# Mutating a minibinder against a CopG family transcriptional regulator

The target is a CopG family transcriptional regulator from Acuticoccus.

Target sequence: MSRTSLLRAAMLAVAAMGVTPAIAADPSEHTMHVYKTPWCGCCGSWTDYMKSLGYRVEVTELDDLTSLRRQAAVPDEVRGCHITAVDGYVLEGHVPPEAIAKLLDERPDVHGIAVPGMPRGSIGMGDDPKARYDVVTFGAGTAQNSSIFYQAGR

Starting binder sequence: QSLEEIEKKFIKIAKKYYKKKGQGKEFKNEFIELAEKYRKKKDSKLLARDKLMEYPDSYEGYEEIVEELKKRGLL

Predicted complex (target, then binder):
């Protein structure tokens, strides 16, 4: 077998190199740093749920979240009950796992996402299969208001 | 009284009742009383909202207090 057989083998090896899409949504690849008060049971339930999905979770309990929210530049109008840092993003409040997965997949140019308040049926706020609430962005590169990022319960 | 001093009072109520089973009514009464006491202080409604959201053991306890604060114009 001459030099042409070696060239065919080399070309076959090159042709076998396909493009594989990166799958970034595996929770076990991400660490969540959760900041909550010791007395927020709903925040604890949210945290436990994220652990159950496979996220690595590190919890820091603080008696007062005010300074942290200021440092994280969380606007007053989107404030919830606790703060989470993940992959350079800030999550404010009871952000649902579908919105987190979307965030980590799309990687938008925002500081973070929030669930304002504590909507009935959000994770940790009781069971409500008919719950509907918005997840909004904050800290986009402009002075624009928050925009809807994900609509839970659609 | 500064907002910082008022905030510490809300935190003190939370510390008093956290881990005390069966005292949800007492927590509710003290929380609402404190919010009422400072109703005329600028930004006190926002502070009370934030401290309530950072406390609740359960959804039902939270909703009860929210409804009472709304009825009083404190939320």
């Amino acid at each position: 077998m001459s030099r042409t057989s070696l060239l065919r083998a080399a070309m076959l090896a090159v042709a076998a190199m396909g493009v594989t899409p990166a799958i970034a949504a595996d929770p076990s690849e991400h660490t969540m740093h959760v900041y909550k008060t010791p007395w927020c049971g709903c925040c604890g339930s949210w945290t436990d749920y994220m652990k159950s999905l496979g996220y690595r979770v590190e919890v820091t309990e603080l008696d007062d979240l005010t300074s942290l929210r200021r440092q994280a530049a969380v606007p007053d109008e989107v404030r919830g009950c606790h703060i989470t840092a993940v992959d350079g993003y800030v999550l404010e409040g009871h952000v649902p796992p579908e919105a987190i997965a979307k965030l980590l997949d799309e990687r938008p140019d925002v500081h973070g996402i929030a669930v304002p308040g504590m909507p009935r049926g959000s994770i940790g706020m009781g069971d409500d299969p008919k719950a509907r609430y918005d997840v909004v962005t904050f800290g986009a590169g402009t002075a624009q208001n928050s925009s809807i990022f994900y609509q839970a319960g659609r | 009284q500064s907002l910082e001093e008022i905030e510490k009072k809300f935190i003190k109520i939370a510390k008093k009742y956290y881990k005390k089973k069966g005292q949800g009514k007492e927590f509710k009464n003290e929380f609402i009383e404190l919010a009422e006491k400072y109703r005329k202080k600028k930004d006190s409604k926002l502070l009370a909202r934030d401290k309530l959201m950072e406390y609740p053991d359960s959804y039902e306890g939270y909703e009860e207090i929210v409804e009472e604060l709304k009825k009083r114009g404190l939320l």

All structures and binding changes described here are computed predictions, not measurements.

## Y55F

Binder Tyr55, in the loop between helices 3 and 4, rests against target Trp39. Changing it to phenylalanine is predicted to impair binding severely. The mutant cannot be placed reliably on the target. Only the hydroxyl is removed, which suggests that it matters, although the contacts do not show why.

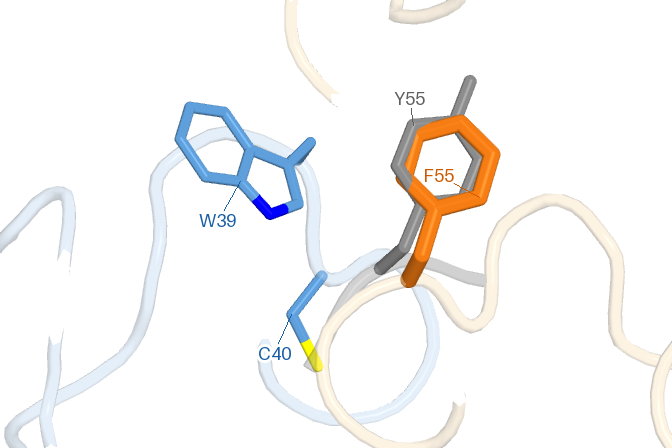
Y55F beside target Trp39 and Cys40, with the old side chain in gray, the new one in orange and target residues in blue. These views use one predicted model apiece and draw its polar contacts as dashes; the text counts only contacts that most of the models share.

## I11K

Ile11, on binder helix 1, touches target Trp39, Asp63 and Asp64. With lysine here, the mutant comes out far behind in the prediction. No dependable binding arrangement emerges. Lysine could in principle pair with the aspartates, but probably cannot replace isoleucine's branched, nonpolar surface against the tryptophan.

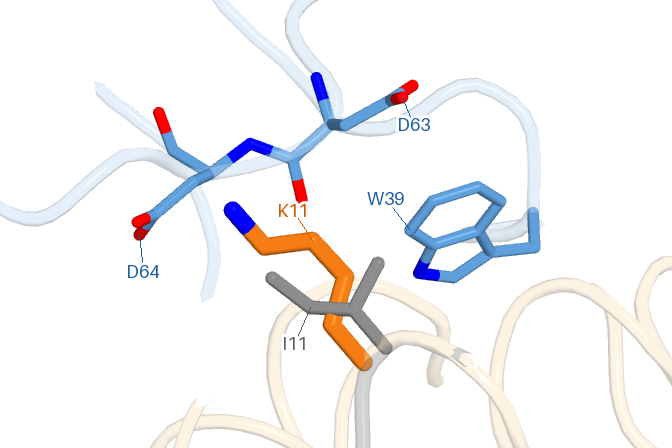
I11K, overlaid on the earlier design's pose, with target Trp39, Asp63 and Asp64.

## Y55D+D57Q+S58V

In the binder loop, Tyr55 contacts target Trp39, Asp57 grazes target Trp39 and Gly41, and Ser58 has no lasting contact. Mutating all three is expected to reduce affinity sharply. The binder's position becomes uncertain. Losing Tyr55 is a plausible cause, given Y55F, but the three effects cannot be separated.

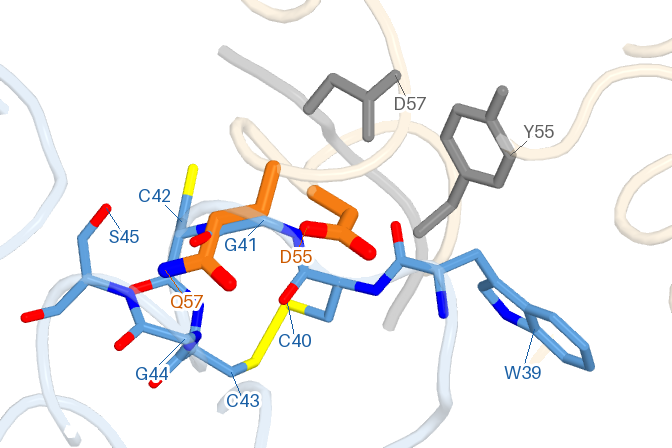
Y55D and D57Q, overlaid on the earlier pose, with target residues Trp39 through Ser45.

## E7R

Glu7, on binder helix 1, hydrogen bonds to target Thr66 but lies against target Asp64, another negative charge. Arginine in its place is predicted to improve binding greatly. Arg7 forms a salt bridge with Asp64 and leans on Thr66, so the gain likely comes from turning repulsion into attraction. This mutant replaces the starting design as the template for further mutations.

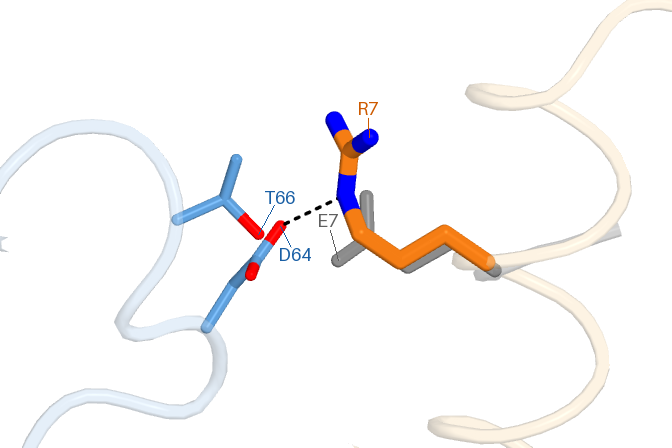
E7R with target Asp64 and Thr66.

## M53G+P56F+Y62I

Met53, on binder helix 3, nestles against target Gly80, Cys81, Gly117 and Met118. The binder's loop residue Pro56 and helix 4 residue Tyr62 also touch Met118, and Pro56 makes backbone hydrogen bonds with target Gly41 and Cys42. The triple mutant falls far behind the template in the prediction.

The binder shifts, and its Arg7 and Lys51 lose their salt bridges to target Asp64. Ile62 still reaches Met118, but Gly53 and Phe56 only brush the target. Removing the methionine side chain may cost an anchor, though no mutation is tested alone.

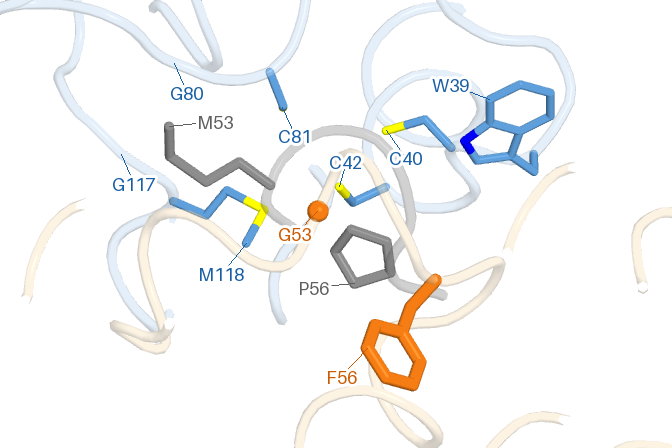
M53G and P56F with target residues including Cys42, Gly80, Cys81 and Met118.

## Y62F

Binder Tyr62, which lies against target Met118, loses its hydroxyl. This is expected to reduce affinity substantially. Phe62 keeps the Met118 contact, while binder Pro56 gains contact with target Cys40 and loses its backbone bond to target Cys42. The hydroxyl may help position the loop indirectly.

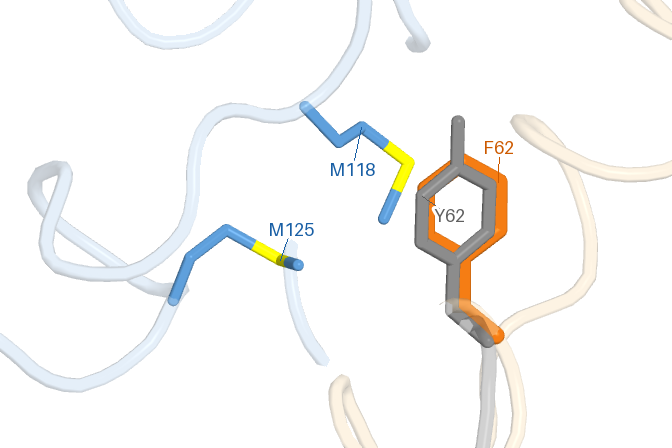
Y62F with target Met118 and Met125.

## R7E+Y18K+D57H

Binder Arg7 pairs with target Asp64. Tyr18, also on helix 1, covers target Pro38 and Trp39 and hydrogen bonds to the Pro38 backbone, while binder Asp57 now bonds to the backbone of target Gly41. Together, the mutations are predicted to impair binding heavily.

Glu7 again faces a like charge, Lys18 keeps its packing and adds a salt bridge to target Asp63, and His57 trades the Gly41 bond for contact with Trp39. Undoing E7R probably contributes, but the other mutations may too.

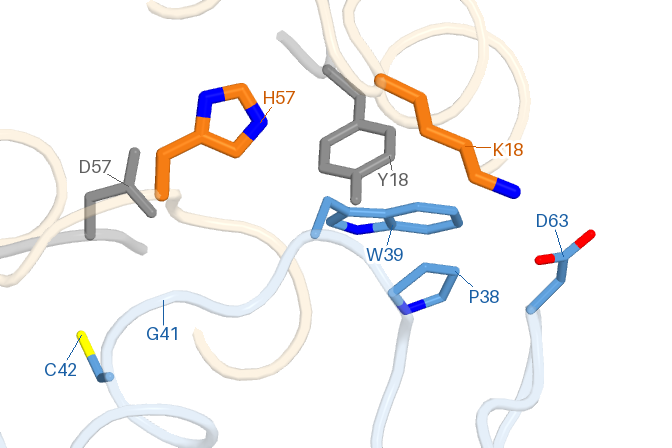
Y18K and D57H with target Pro38, Trp39, Gly41, Cys42 and Asp63.

## P56Y

Binder Pro56 bonds through its backbone to target Gly41 and Cys42 and touches target Met118. With tyrosine here, predicted binding is essentially unchanged, and the template stays. Tyr56 keeps the Met118 contact without those backbone bonds, so its larger ring may compensate for them.

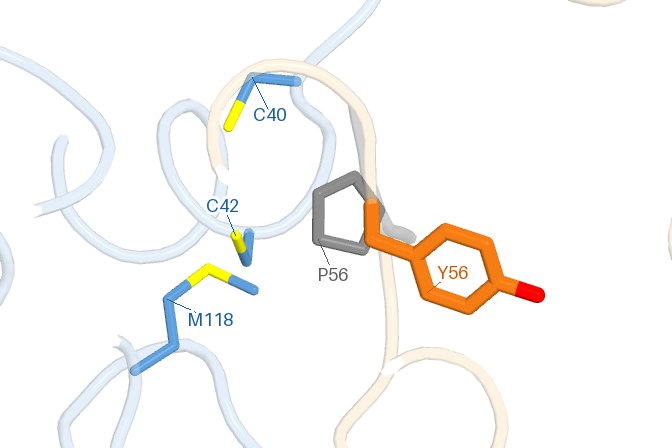
P56Y with target Cys40, Cys42 and Met118.

## I11V

Valine trims one carbon from binder Ile11, which spans target Trp39, Asp63 and Asp64. The mutant comes out behind in the prediction. Val11 no longer reaches Asp63, and binder Tyr59 exchanges contact with target Arg120 for target Gly126. The smaller side chain seems to fill its site less completely.

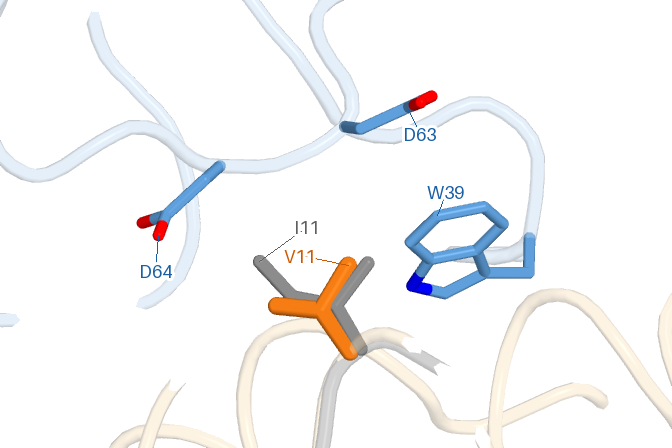
I11V with target Trp39, Asp63 and Asp64.

## L46K

Leu46, on binder helix 3, sits against target Asp76. Lysine here is expected to reduce affinity greatly. It does form a salt bridge with Asp76, but binder Arg7, Lys15 and Met53 lose their packing against target Thr66, Asp63 and Cys81, respectively. One new charge pair apparently cannot repay a looser fit elsewhere.

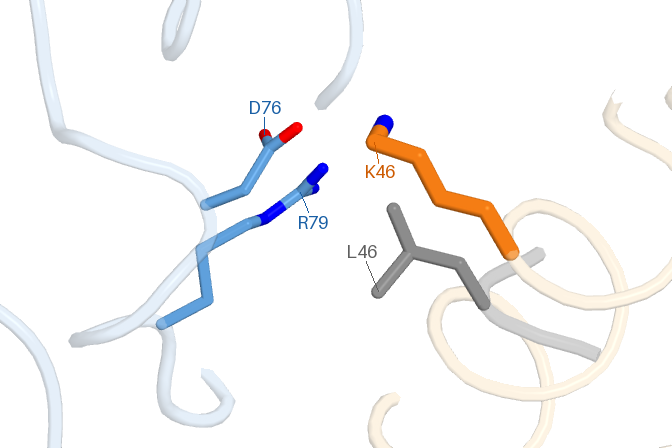
L46K with target Asp76 and Arg79.

## P56L

Leucine replaces binder Pro56, the partner of target Gly41, Cys42 and Met118. The mutation is predicted to impair binding severely, and no reliable complex is found. Since tyrosine is tolerated, losing proline's rigidity is not a sufficient explanation. Leucine's branched shape may fit this site poorly.

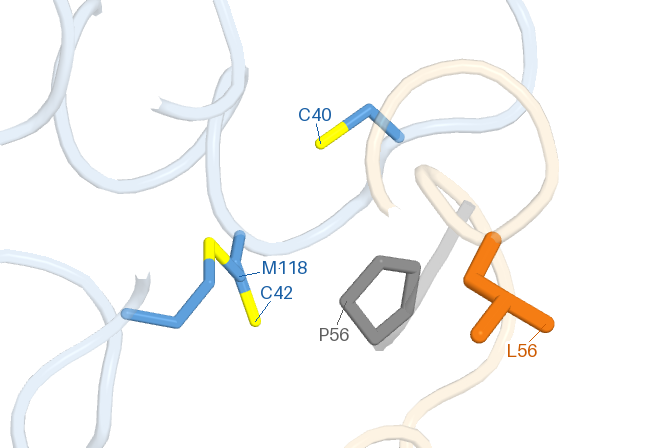
P56L, overlaid on the earlier pose, with target Cys40, Cys42 and Met118.

## D57N

Binder Asp57 hydrogen bonds to the backbone of target Gly41. Converting it to asparagine is expected to enhance affinity. Asn57 keeps the same bond, so the contacts do not explain the gain, though a neutral amide may be easier to withdraw from water than a carboxylate. The template is now E7R+D57N.

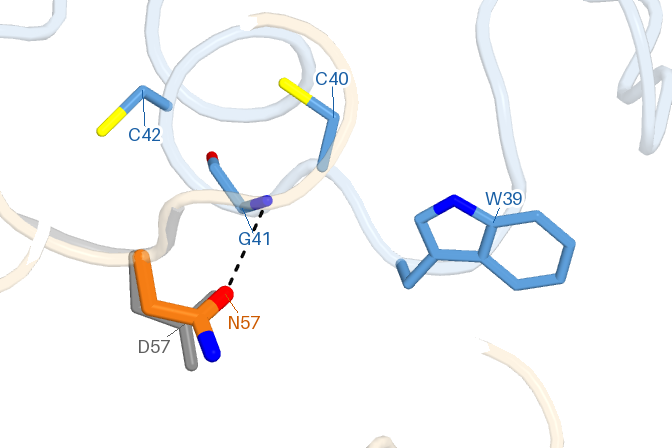
D57N with target Trp39, Cys40, Gly41 and Cys42.

## I11T

Threonine replaces binder Ile11 beside target Trp39, Asp63 and Asp64. The prediction puts this mutant far behind the template. Thr11 touches only Trp39, binder Tyr55 loses contact with that tryptophan, and binder Pro56 loses its bond to target Cys42. Together with lysine and valine, this suggests that both isoleucine's size and its nonpolar character matter.

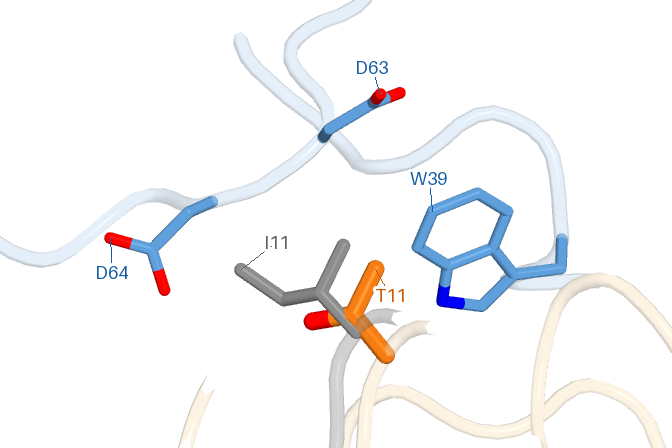
I11T with target Trp39, Asp63 and Asp64.

## K15L

Lys15, on binder helix 1, lies along target Trp39 and forms a salt bridge with target Asp63. Leucine is expected to reduce affinity sharply. The mutant has no well-defined placement on the target. Lysine probably serves both neighbors, offering a hydrocarbon stem to the ring and a charged tip to the acid, whereas leucine offers only hydrocarbon.

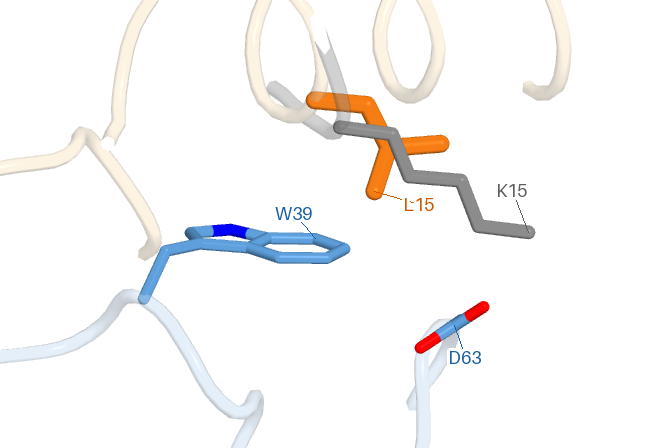
K15L with target Trp39 and Asp63.

## K28R+P56Y+G61L

Binder Lys28, on helix 2, and Gly61, on helix 4, make no persistent target contact. Binder Pro56 bonds to the backbone of target Gly41 and Cys42 and touches target Met118. The triple mutant comes out ahead in the prediction and becomes the template.

Tyr56 makes backbone bonds with target Trp39 and Gly41 and spreads over target Cys40, Gly41, Cys42, Met118 and Met125. Binder Tyr62 also reaches Met125, while Asn57 gives up its Gly41 bond. Arg28 and Leu61 do not engage the target steadily. The broader packing may help, but P56Y alone is neutral on the earlier template, so the gain cannot be assigned to one mutation.

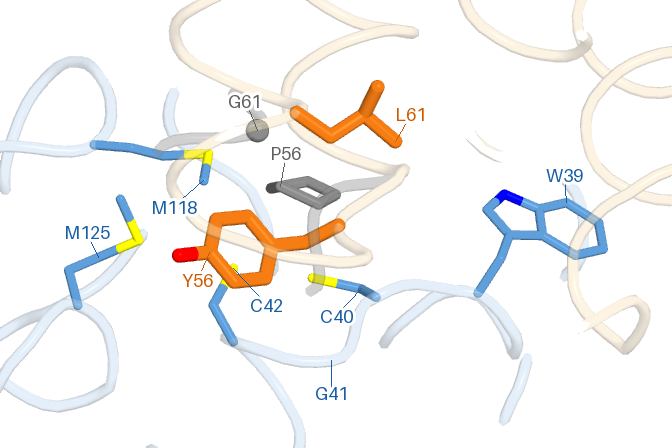
P56Y and G61L with target Trp39 through Cys42, Met118 and Met125.

## R7E+L46I+E54K

Binder Arg7 now rests on target Asp64 and hydrogen bonds to target Thr66, while binder Leu46 touches target Asp76. Glu54, on binder helix 3, contacts target Thr37 and Leu65 and forms a salt bridge with target Arg69. The combination is predicted to impair binding severely and is not kept. No trustworthy complex results. The two charge reversals could create repulsion at Asp64 and Arg69, though each mutation's share is unknown.

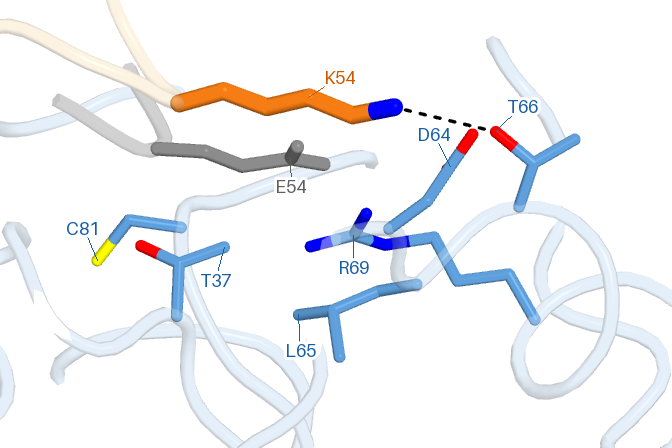
E54K with target residues including Thr37, Asp64, Leu65 and Arg69.

## What the predictions favor at this target

The best design is E7R+K28R+P56Y+D57N+G61L. Its interface is modelled with confidence, and it is predicted to bind far better than the starting design.

Final binder sequence: QSLEEIRKKFIKIAKKYYKKKGQGKEFRNEFIELAEKYRKKKDSKLLARDKLMEYYNSYELYEEIVEELKKRGLL

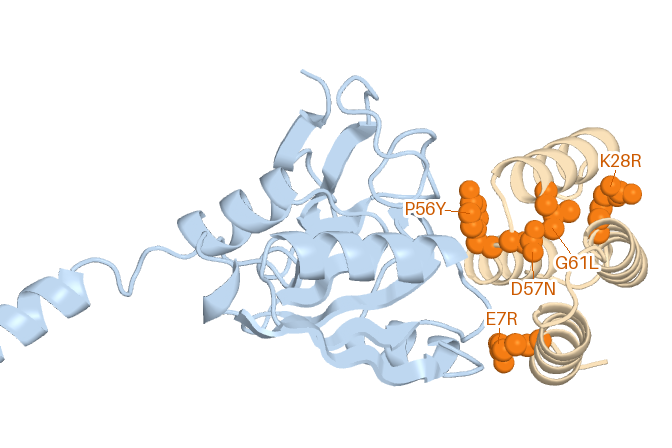
The final complex, with the target in pale blue, the binder in pale orange and side chains that differ from the start as orange spheres.

Around target Trp39, the predictions favor close packing by binder Ile11, Ala14, Lys15, Tyr18 and Tyr55. Isoleucine is preferred at position 11 over valine, threonine or lysine, position 15 favors a lysine that also reaches target Asp63, and position 55 favors tyrosine over phenylalanine.

Near target Asp64, they favor positive side chains, supplied by binder Arg7 and Lys51. The binder's acidic Asp50 and Glu54 complement target Arg79 and Arg69, although neither is tested alone.

Around target Met118 and Met125, the favored design presents Met53 and tyrosines at positions 56, 59 and 62. Its loop bonds to the target backbone at Trp39 and Gly41, with neutral asparagine preferred to aspartate at binder position 57. Tyr56 is part of a gain only alongside Arg28, Asn57 and Leu61.

The predictions argue against an acid at binder position 7, leucine at 15 or 56, and removing the hydroxyl of Tyr55 or Tyr62. They also favor keeping Leu46 over a lysine that adds a salt bridge while packing is lost elsewhere.